Biochemist: The target is a DUF2147 domain-containing protein from a Rhodobiaceae bacterium: MKTFVVTAIATASMALPALAGPYDGMWLRPSTGAHIQAFDCGGGLGLKVVKSDNAATIGKSIICGAKSSGDNQWSGIGVKVDDGSEFKGTWTLSGDTLKLRGCLKIGFPCQSENWKRIK

The starting design is a 92-residue minibinder: SRKERRRRAFNRLVALLIEVRDKLAAGTATDADIDRLVDAIVDFLKDDKADLYRRQLRRIKTAKAFEDWTEKLFDKHVTKPFPSGGDGAPDQ

Co-folded model of the target and the binder:
């Protein structure tokens, strides 16, 4: 008797929220010209390189699961895709701008740049 | 190579940033600590403003003020967030 109940439990555990976050889409990083895809990854902000003059970085993840740290703001430990080193990142969404404030792992100094929505 | 020398200069600078910040927080930073940091700064930036940096840093007495000073220094002199090959810096 293996009818029905087991199937229902499995489907309930897989009912993920499908709604795209406000950051979803494609972003231009002006300092490098790279295109970065933002998406929901692990319940938080995910960022992946989808176009770059450095072909070895295409497809690599900067961060997955950056957690909400304020209104329209997500934070976490990111990875520099060209060498694998880590940084502390905070992304703040304002209209068509996604501002990155990146810091050395020691917490300072920090620098900021604005990413621009492409689509 | 020039890229390797810049990376080594950056790594030395970061190590001294940690040391000086921590000594300021503990109240144990000395003029010699400041001088070593200034040498690393001018080596990394390739500028000639050691006397300016030394005067500015000797007025700084807290870890917070020091962190603010270093952020302004990097904003003025680093056109990308963090140098290429630096620890944890978003770049390229």
């Amino acid at each position: 008797m293996k009818t029905f109940v087991v199937t229902a439990i499995a489907t309930a555990s897989m009912a993920l929220p499908a709604l795209a976050g406000p950051y979803d889409g494609m972003w231009l990083r002006p300092s490098t010209g790279a295109h970065i895809q933002a998406f929901d990854c692990g319940g938080g902000l995910g960022l992946k390189v989808v176009k770059s003059d450095n072909a070895a970085t295409i497809g690599k993840s900067i961060i997955c699961g950056a957690k909400s740290s304020g209104d329209n703001q997500w934070s976490g430990i990111g990875v520099k895709v060209d060498d694998g080193s880590e940084f502390k990142g905070t992304w703040t969404l304002s209209g068509d701008t996604l501002k990155l404030r990146g810091c050395l792992k020691i917490g300072f100094p920090c620098q900021s740049e604005n990413w621009k929505r492409i689509k | 190579s020039r890229k390797e020398r810049r990376r080594r200069a950056f790594n030395r600078l970061v190590a001294l940033l940690i040391e000086v910040r921590d000594k300021l927080a503990a109240g144990t930073a000395t003029d010699a600590d400041i001088d070593r940091l200034v040498d690393a700064i001018v080596d990394f930036l390739k500028d000639d403003k050691a006397d300016l940096y030394r005067r500015q840093l000797r007025r700084i007495k807290t870890a917070k003020a020091f962190e603010d000073w270093t952020e302004k220094l990097f904003d003025k002199h680093v056109t990308k967030p963090f140098p290429s090959g630096g620890d944890g810096a978003p770049d390229q």

How does it sit?

Structural biologist: Binder helices 1 and 4 gather around the target's L104, I106, F108 and P109, and binder E71 pairs with target R101. The loop after helix 4 follows the target strand bearing Q111. Every structure and effect on binding here is a model's prediction, with nothing measured.

Biochemist: Is complex formation predicted to be favoured or disfavoured by K80→F with D91→Q?

Structural biologist: Favoured, so this mutant becomes the baseline. The pose shifts, and binder F80 keeps its backbone hydrogen bond to target Q111 while adding packing against L104, P109 and Q111. Binder residue 91 only grazes the target either way, so the ring is the likelier contributor.

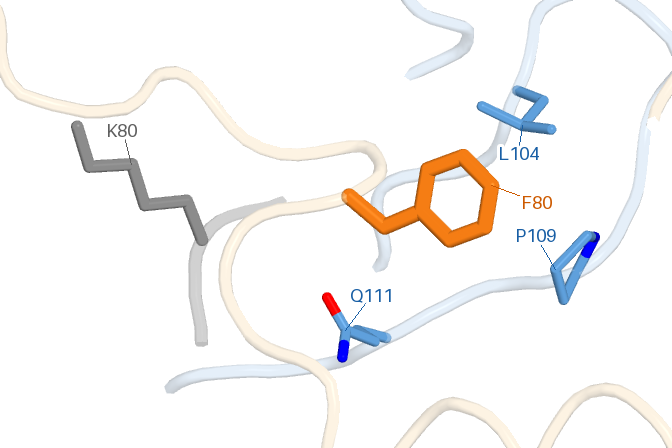
K80→F beside target L104, P109 and Q111, with the old side chain gray, the new one orange and target residues blue. These views use one predicted model apiece and draw its polar contacts as dashes; the description keeps to bonds found in a majority of the models.

Biochemist: How would T79→I change predicted engagement?

Structural biologist: It weakens engagement. Either side chain merely brushes target Q111, and neighbouring binder residues gain contacts, so the interface offers no clear explanation.

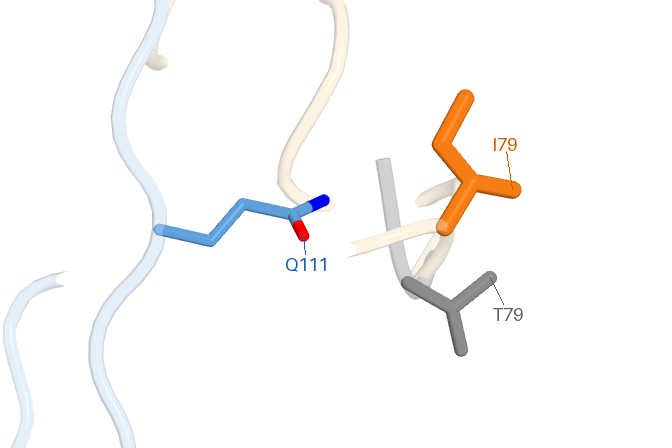
T79→I near target Q111.

Biochemist: Would the F66→R mutant be preferred over the baseline?

Structural biologist: No, the baseline is expected to bind far better. F66, in binder helix 4, rests against target F108, and the mutant cannot be placed reliably. A charge probably suits that hydrophobic contact poorly.

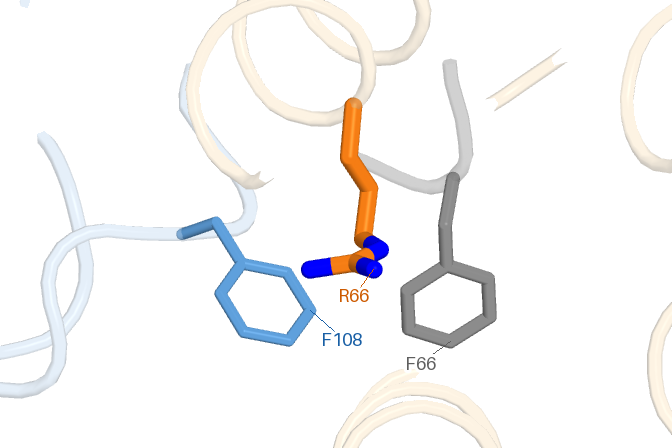
F66→R beside target F108.

Biochemist: Do E71→W, V78→Q and S84→T disrupt association?

Structural biologist: Yes, severely in the prediction, leaving no dependable pose. Tryptophan cannot replace binder E71's salt bridge to target R101, though the two loop substitutions may also matter.

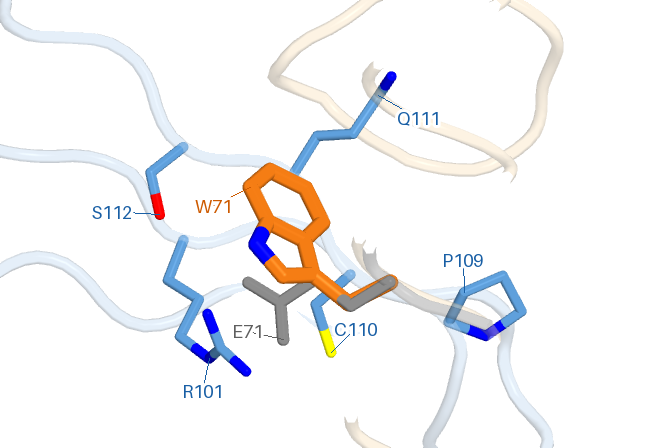
E71→W overlaid on the baseline pose, near target R101 and C110.

Biochemist: Do F74→N and D87→L favour complex formation?

Structural biologist: They strongly disfavour it in the model. Binder N74 hydrogen-bonds to the backbone of target C110 but gives up the ring's packing on P109. Binder L87 loses the aspartate's salt bridge to target R29. Either loss could contribute.

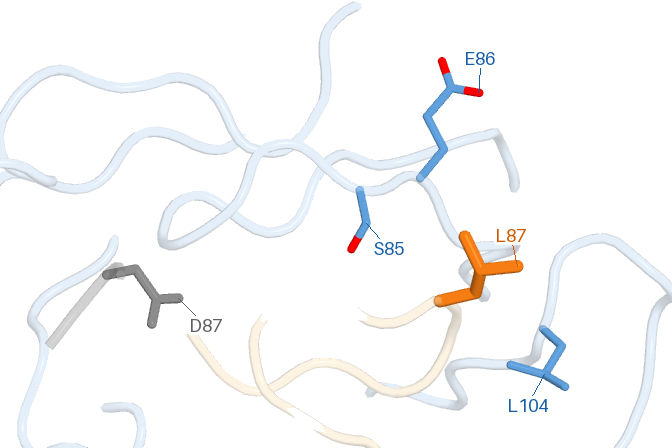
D87→L with target S85, E86 and L104.

Biochemist: How would D75→N with P81→D change engagement?

Structural biologist: They strengthen predicted engagement, and both carry forward. In a shifted pose, binder N75 hydrogen-bonds to target Q111, which the aspartate only skimmed. Binder D81 trades proline's packing on target G102 for a salt bridge to R29, apparently outweighing the like charge of nearby target E113.

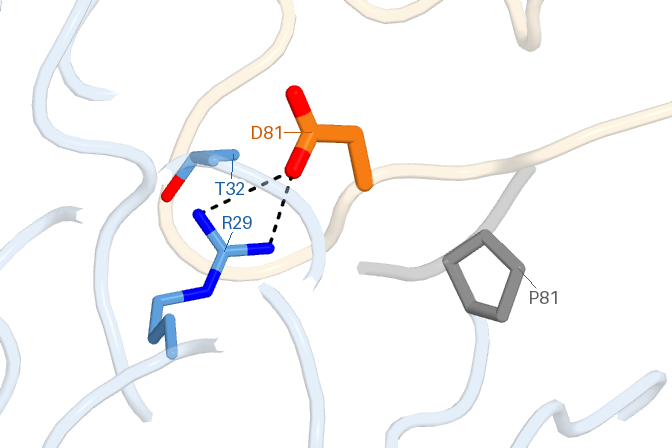
P81→D with target R29 and T32.

Biochemist: Would L17→A with N75→H beat the baseline?

Structural biologist: No, predicted binding is much poorer. Binder A17 in helix 1 still reaches target F108, but with less hydrophobic surface to offer. Binder H75 loses the hydrogen bond to target Q111, and helix 1 loses packing on target L104 and I106.

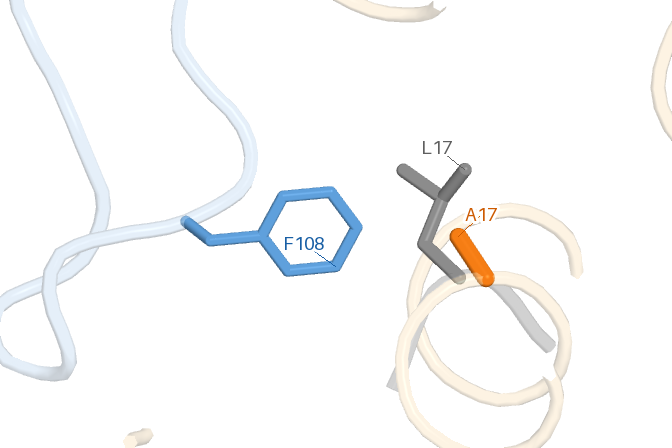
L17→A beside target F108.

Biochemist: Do N75→D and D81→E disrupt association?

Structural biologist: Yes, computed association suffers. Binder D75 bonds to the backbone of target S112 instead of Q111. Binder E81 keeps its charge but loses the salt bridge to target R29, suggesting that side-chain length matters too.

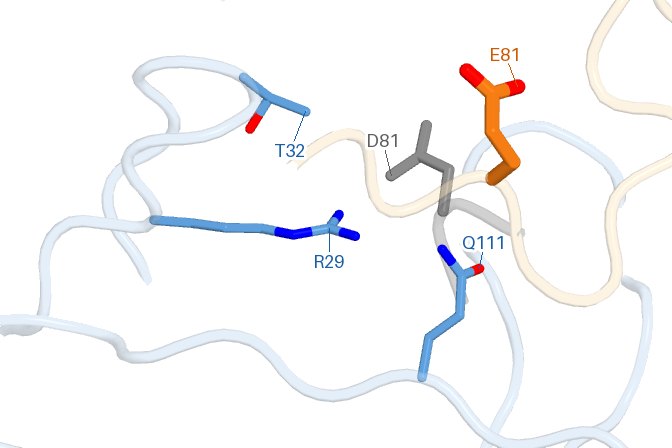
D81→E with target R29, T32 and Q111.

Biochemist: Is the complex favoured by I18→L, R21→K, E71→Y and T79→S?

Structural biologist: It is heavily disfavoured, with no trustworthy pose predicted. Three substitutions are conservative, although binder I18 and R21 touch target I106 and F108. Tyrosine removes the charge facing target R101, making it a plausible but unproven cause.

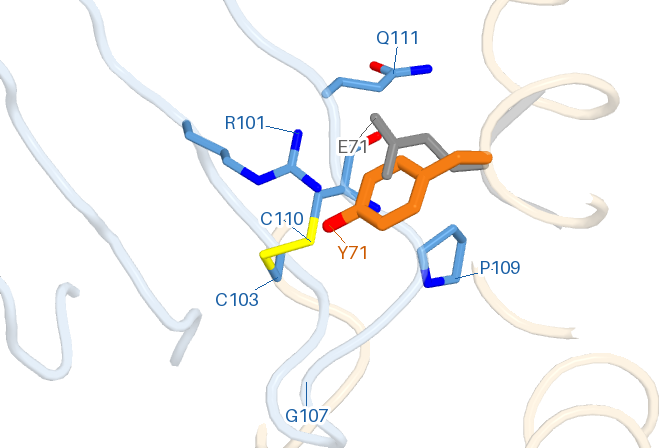
E71→Y overlaid on the baseline pose, near target R101, P109 and C110.

Biochemist: What would E71→Y with F74→L do to engagement?

Structural biologist: Predicted engagement falls sharply, and the placement is uncertain. Helix 4 gives up both the acid paired with target R101 and the ring on target P109, so their effects cannot be separated.

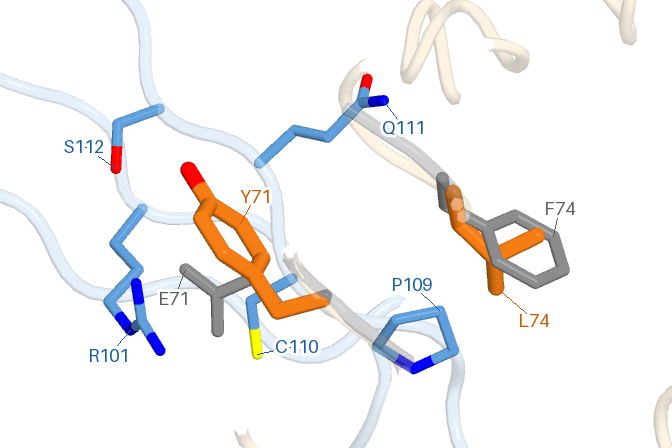
E71→Y and F74→L overlaid on the baseline pose, near target R101, P109 and Q111.

Biochemist: Would a mutant with L17→V, F74→I, P83→K and D87→Y be preferred?

Structural biologist: No, the model greatly prefers the baseline and finds no convincing pose. The helical contacts with target F108 and P109 get smaller side chains. Lysine also puts positive charge where binder P83 nestles against target R29, I62 and L100.

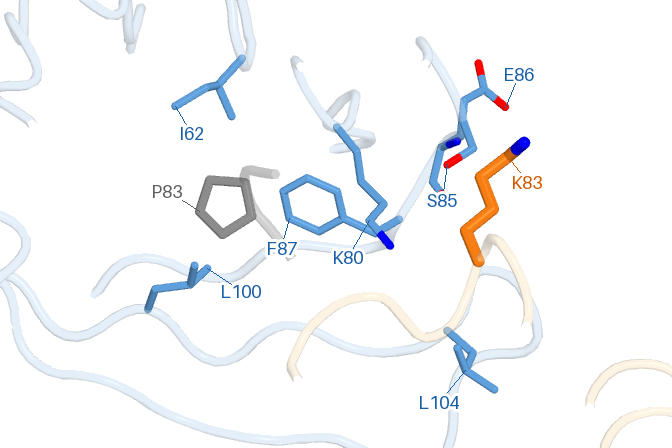
P83→K overlaid on the baseline pose, near target I62, F87 and L100.

Biochemist: Do T70→N and S84→G disrupt association?

Structural biologist: No, predicted association is essentially unaffected, and the baseline stays. Binder N70 still lies against target F108, while binder G84 hydrogen-bonds to target R29 through its backbone, perhaps making serine's hydroxyl dispensable.

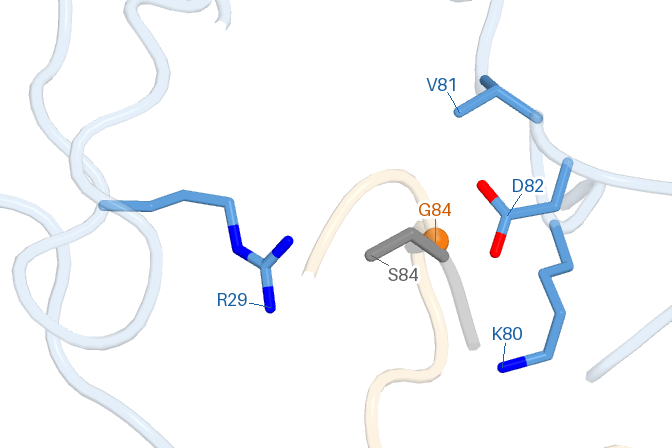
S84→G with target R29, K80, V81 and D82.

Biochemist: Is formation favoured or disfavoured by V78→P, T79→I, P83→M and G85→F?

Structural biologist: Favoured in the prediction, giving a new baseline. The pose shifts, with binder M83 packing against target F87, G102 and Q111, and binder F85 against target R29, I62, K80, F87 and L100. Binder P78 and I79 make no lasting contact. The added burial may help, but no substitution is isolated.

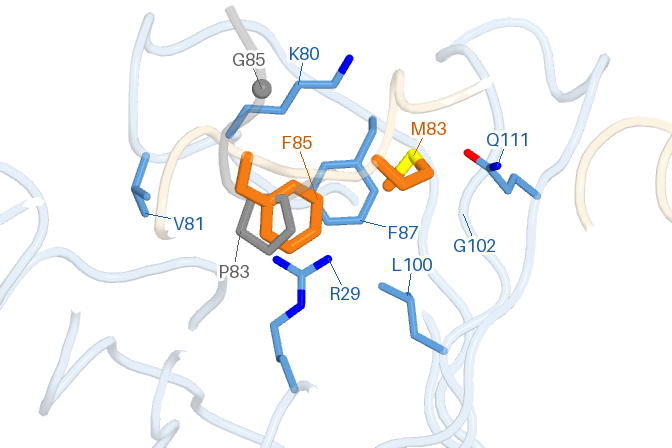
P83→M and G85→F with target R29, F87, L100 and Q111.

Biochemist: How would M83→P, S84→G and Q92→R change engagement?

Structural biologist: They strengthen it in the model, and all are kept. The restored binder P83 packs against target R29 and L100. It and binder G84 pair backbone to backbone with target V81 and D82, so proline's rigidity and glycine's freedom may suit this stretch. Binder residue 92 has no stable contact before or after.

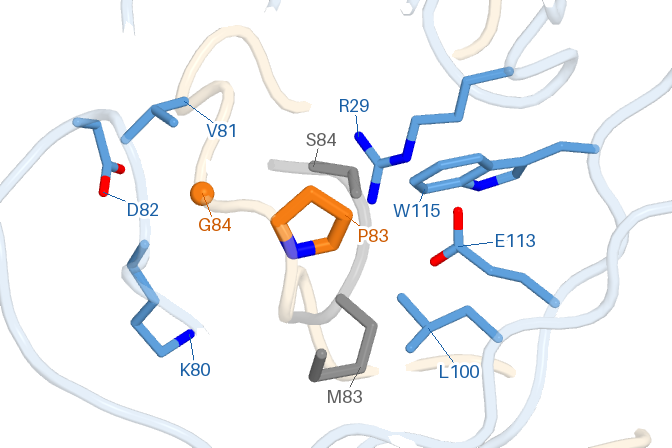
M83→P and S84→G with target R29, V81, D82 and L100.

Biochemist: Would F80→L with P90→F be preferred over the baseline?

Structural biologist: No, they are expected to bind about equally, so neither substitution is kept. Binder L80 leaves target P109 for G102 and E113 while holding Q111, and binder F90 finds target L104. Binder F82 loses some packing, so gains and losses may cancel.

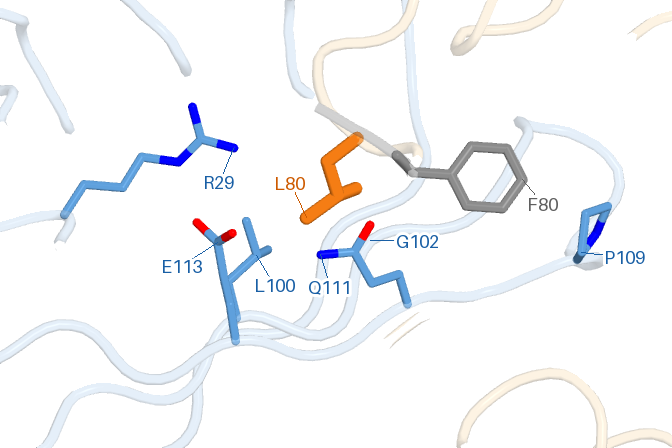
F80→L with target G102, P109, Q111 and E113.

Biochemist: Does F85→G disrupt association?

Structural biologist: No, predicted association is promoted, and this becomes the baseline. The ring, by now against target R29, A34, I36, V49 and V81, gives way to a backbone hydrogen bond with target D82. Binder P83 regains target I62, and binder G84 bonds to target R29. Glycine may let the loop settle better, so extensive packing need not mean a useful side chain.

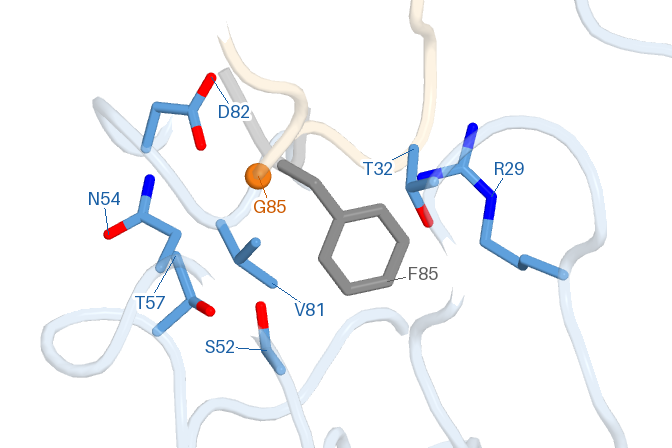
F85→G with target R29, N54, V81 and D82.

Biochemist: Do F74→V and R92→I favour the complex?

Structural biologist: They markedly disfavour it in the prediction. Binder V74 still touches target Q111, but the pose moves and binder I79 and F80 lose contacts there. Binder R92 only grazed target L104, so I suspect the smaller, helix-unfriendly valine.

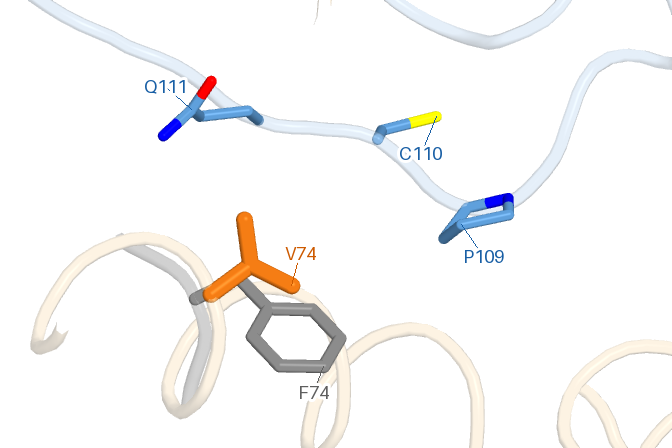
F74→V with target P109, C110 and Q111.

Biochemist: How would E71→Q, P78→D, F82→D and R92→K change engagement?

Structural biologist: They greatly weaken computed engagement. Binder Q71 loses the salt bridge to target R101. Binder D82 abandons the ring's site at target F87, G102, C103 and L104, pairing with target K80 but approaching the target's acidic D82 and D83. New contacts from binder D78 and K92 to target Q111 evidently do not compensate.

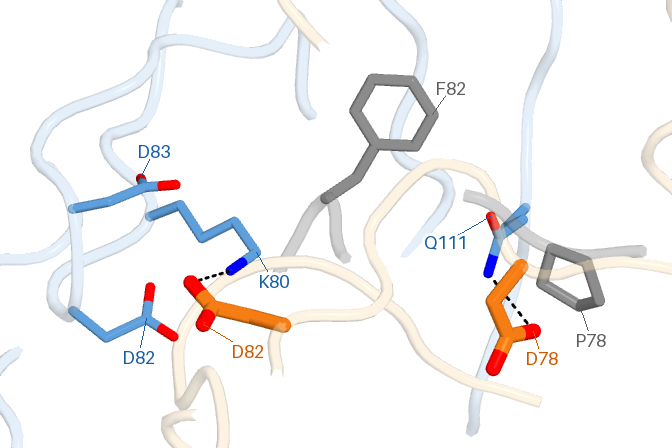
F82→D and P78→D with target K80, D82, D83 and Q111.

Biochemist: Would R21→Y, F80→R and P83→E be preferred?

Structural biologist: No, the baseline is predicted to bind far better. Binder Y21 retains target F108, but binder R80 loses the ring's packing. Binder E83 pairs with target R29, close to acidic E113, while binder D81 loses its own bridge to R29. Charges seem poor replacements for these nonpolar loop residues.

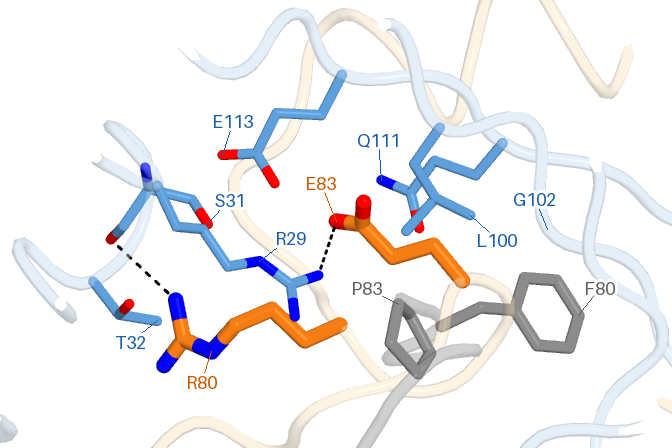
P83→E and F80→R with target R29, L100, Q111 and E113.

Biochemist: Which design comes out best overall?

Structural biologist: The baseline reached with F85→G, whose interface is confidently modelled and whose predicted binding far exceeds the start's: SRKERRRRAFNRLVALLIEVRDKLAAGTATDADIDRLVDAIVDFLKDDKADLYRRQLRRIKTAKAFEDWTEKLFNKHPIFDFPGGGDGAPQR

It differs from the start by D75→N, V78→P, T79→I, K80→F, P81→D, S84→G, D91→Q and Q92→R.

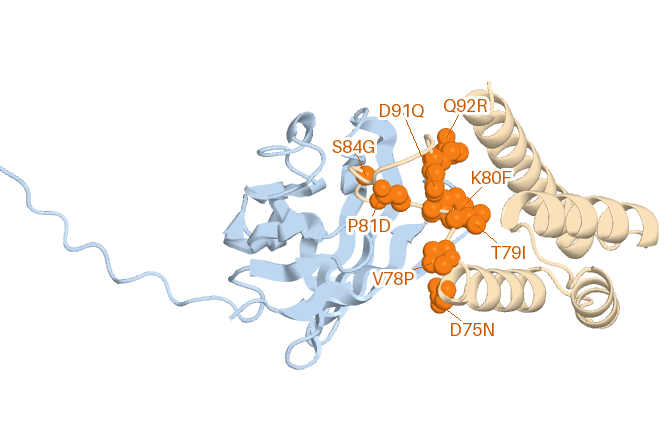
The final complex, with the target pale blue, the binder pale orange and side chains that differ from the start as orange spheres.

Biochemist: What does this target want from a binder?

Structural biologist: The predictions favour hydrophobic cover for target F108, including binder L17 and F66. Along helix 4, they favour an acid at 71 facing target R101, a phenylalanine at 74 and an asparagine at 75. In the binder loop, they favour large nonpolar residues at 80 and 82, a short acid at 81 for target R29, then proline and two glycines making backbone bonds to target R29, V81 and D82.

They argue against charge at binder 66, 80, 82 or 83, losing the acid at 71, shrinking 17 or 74, and bulk at 85 in the final loop. Of those warnings, only 66 and 85 rest on single substitutions; the others are inferred from combined changes.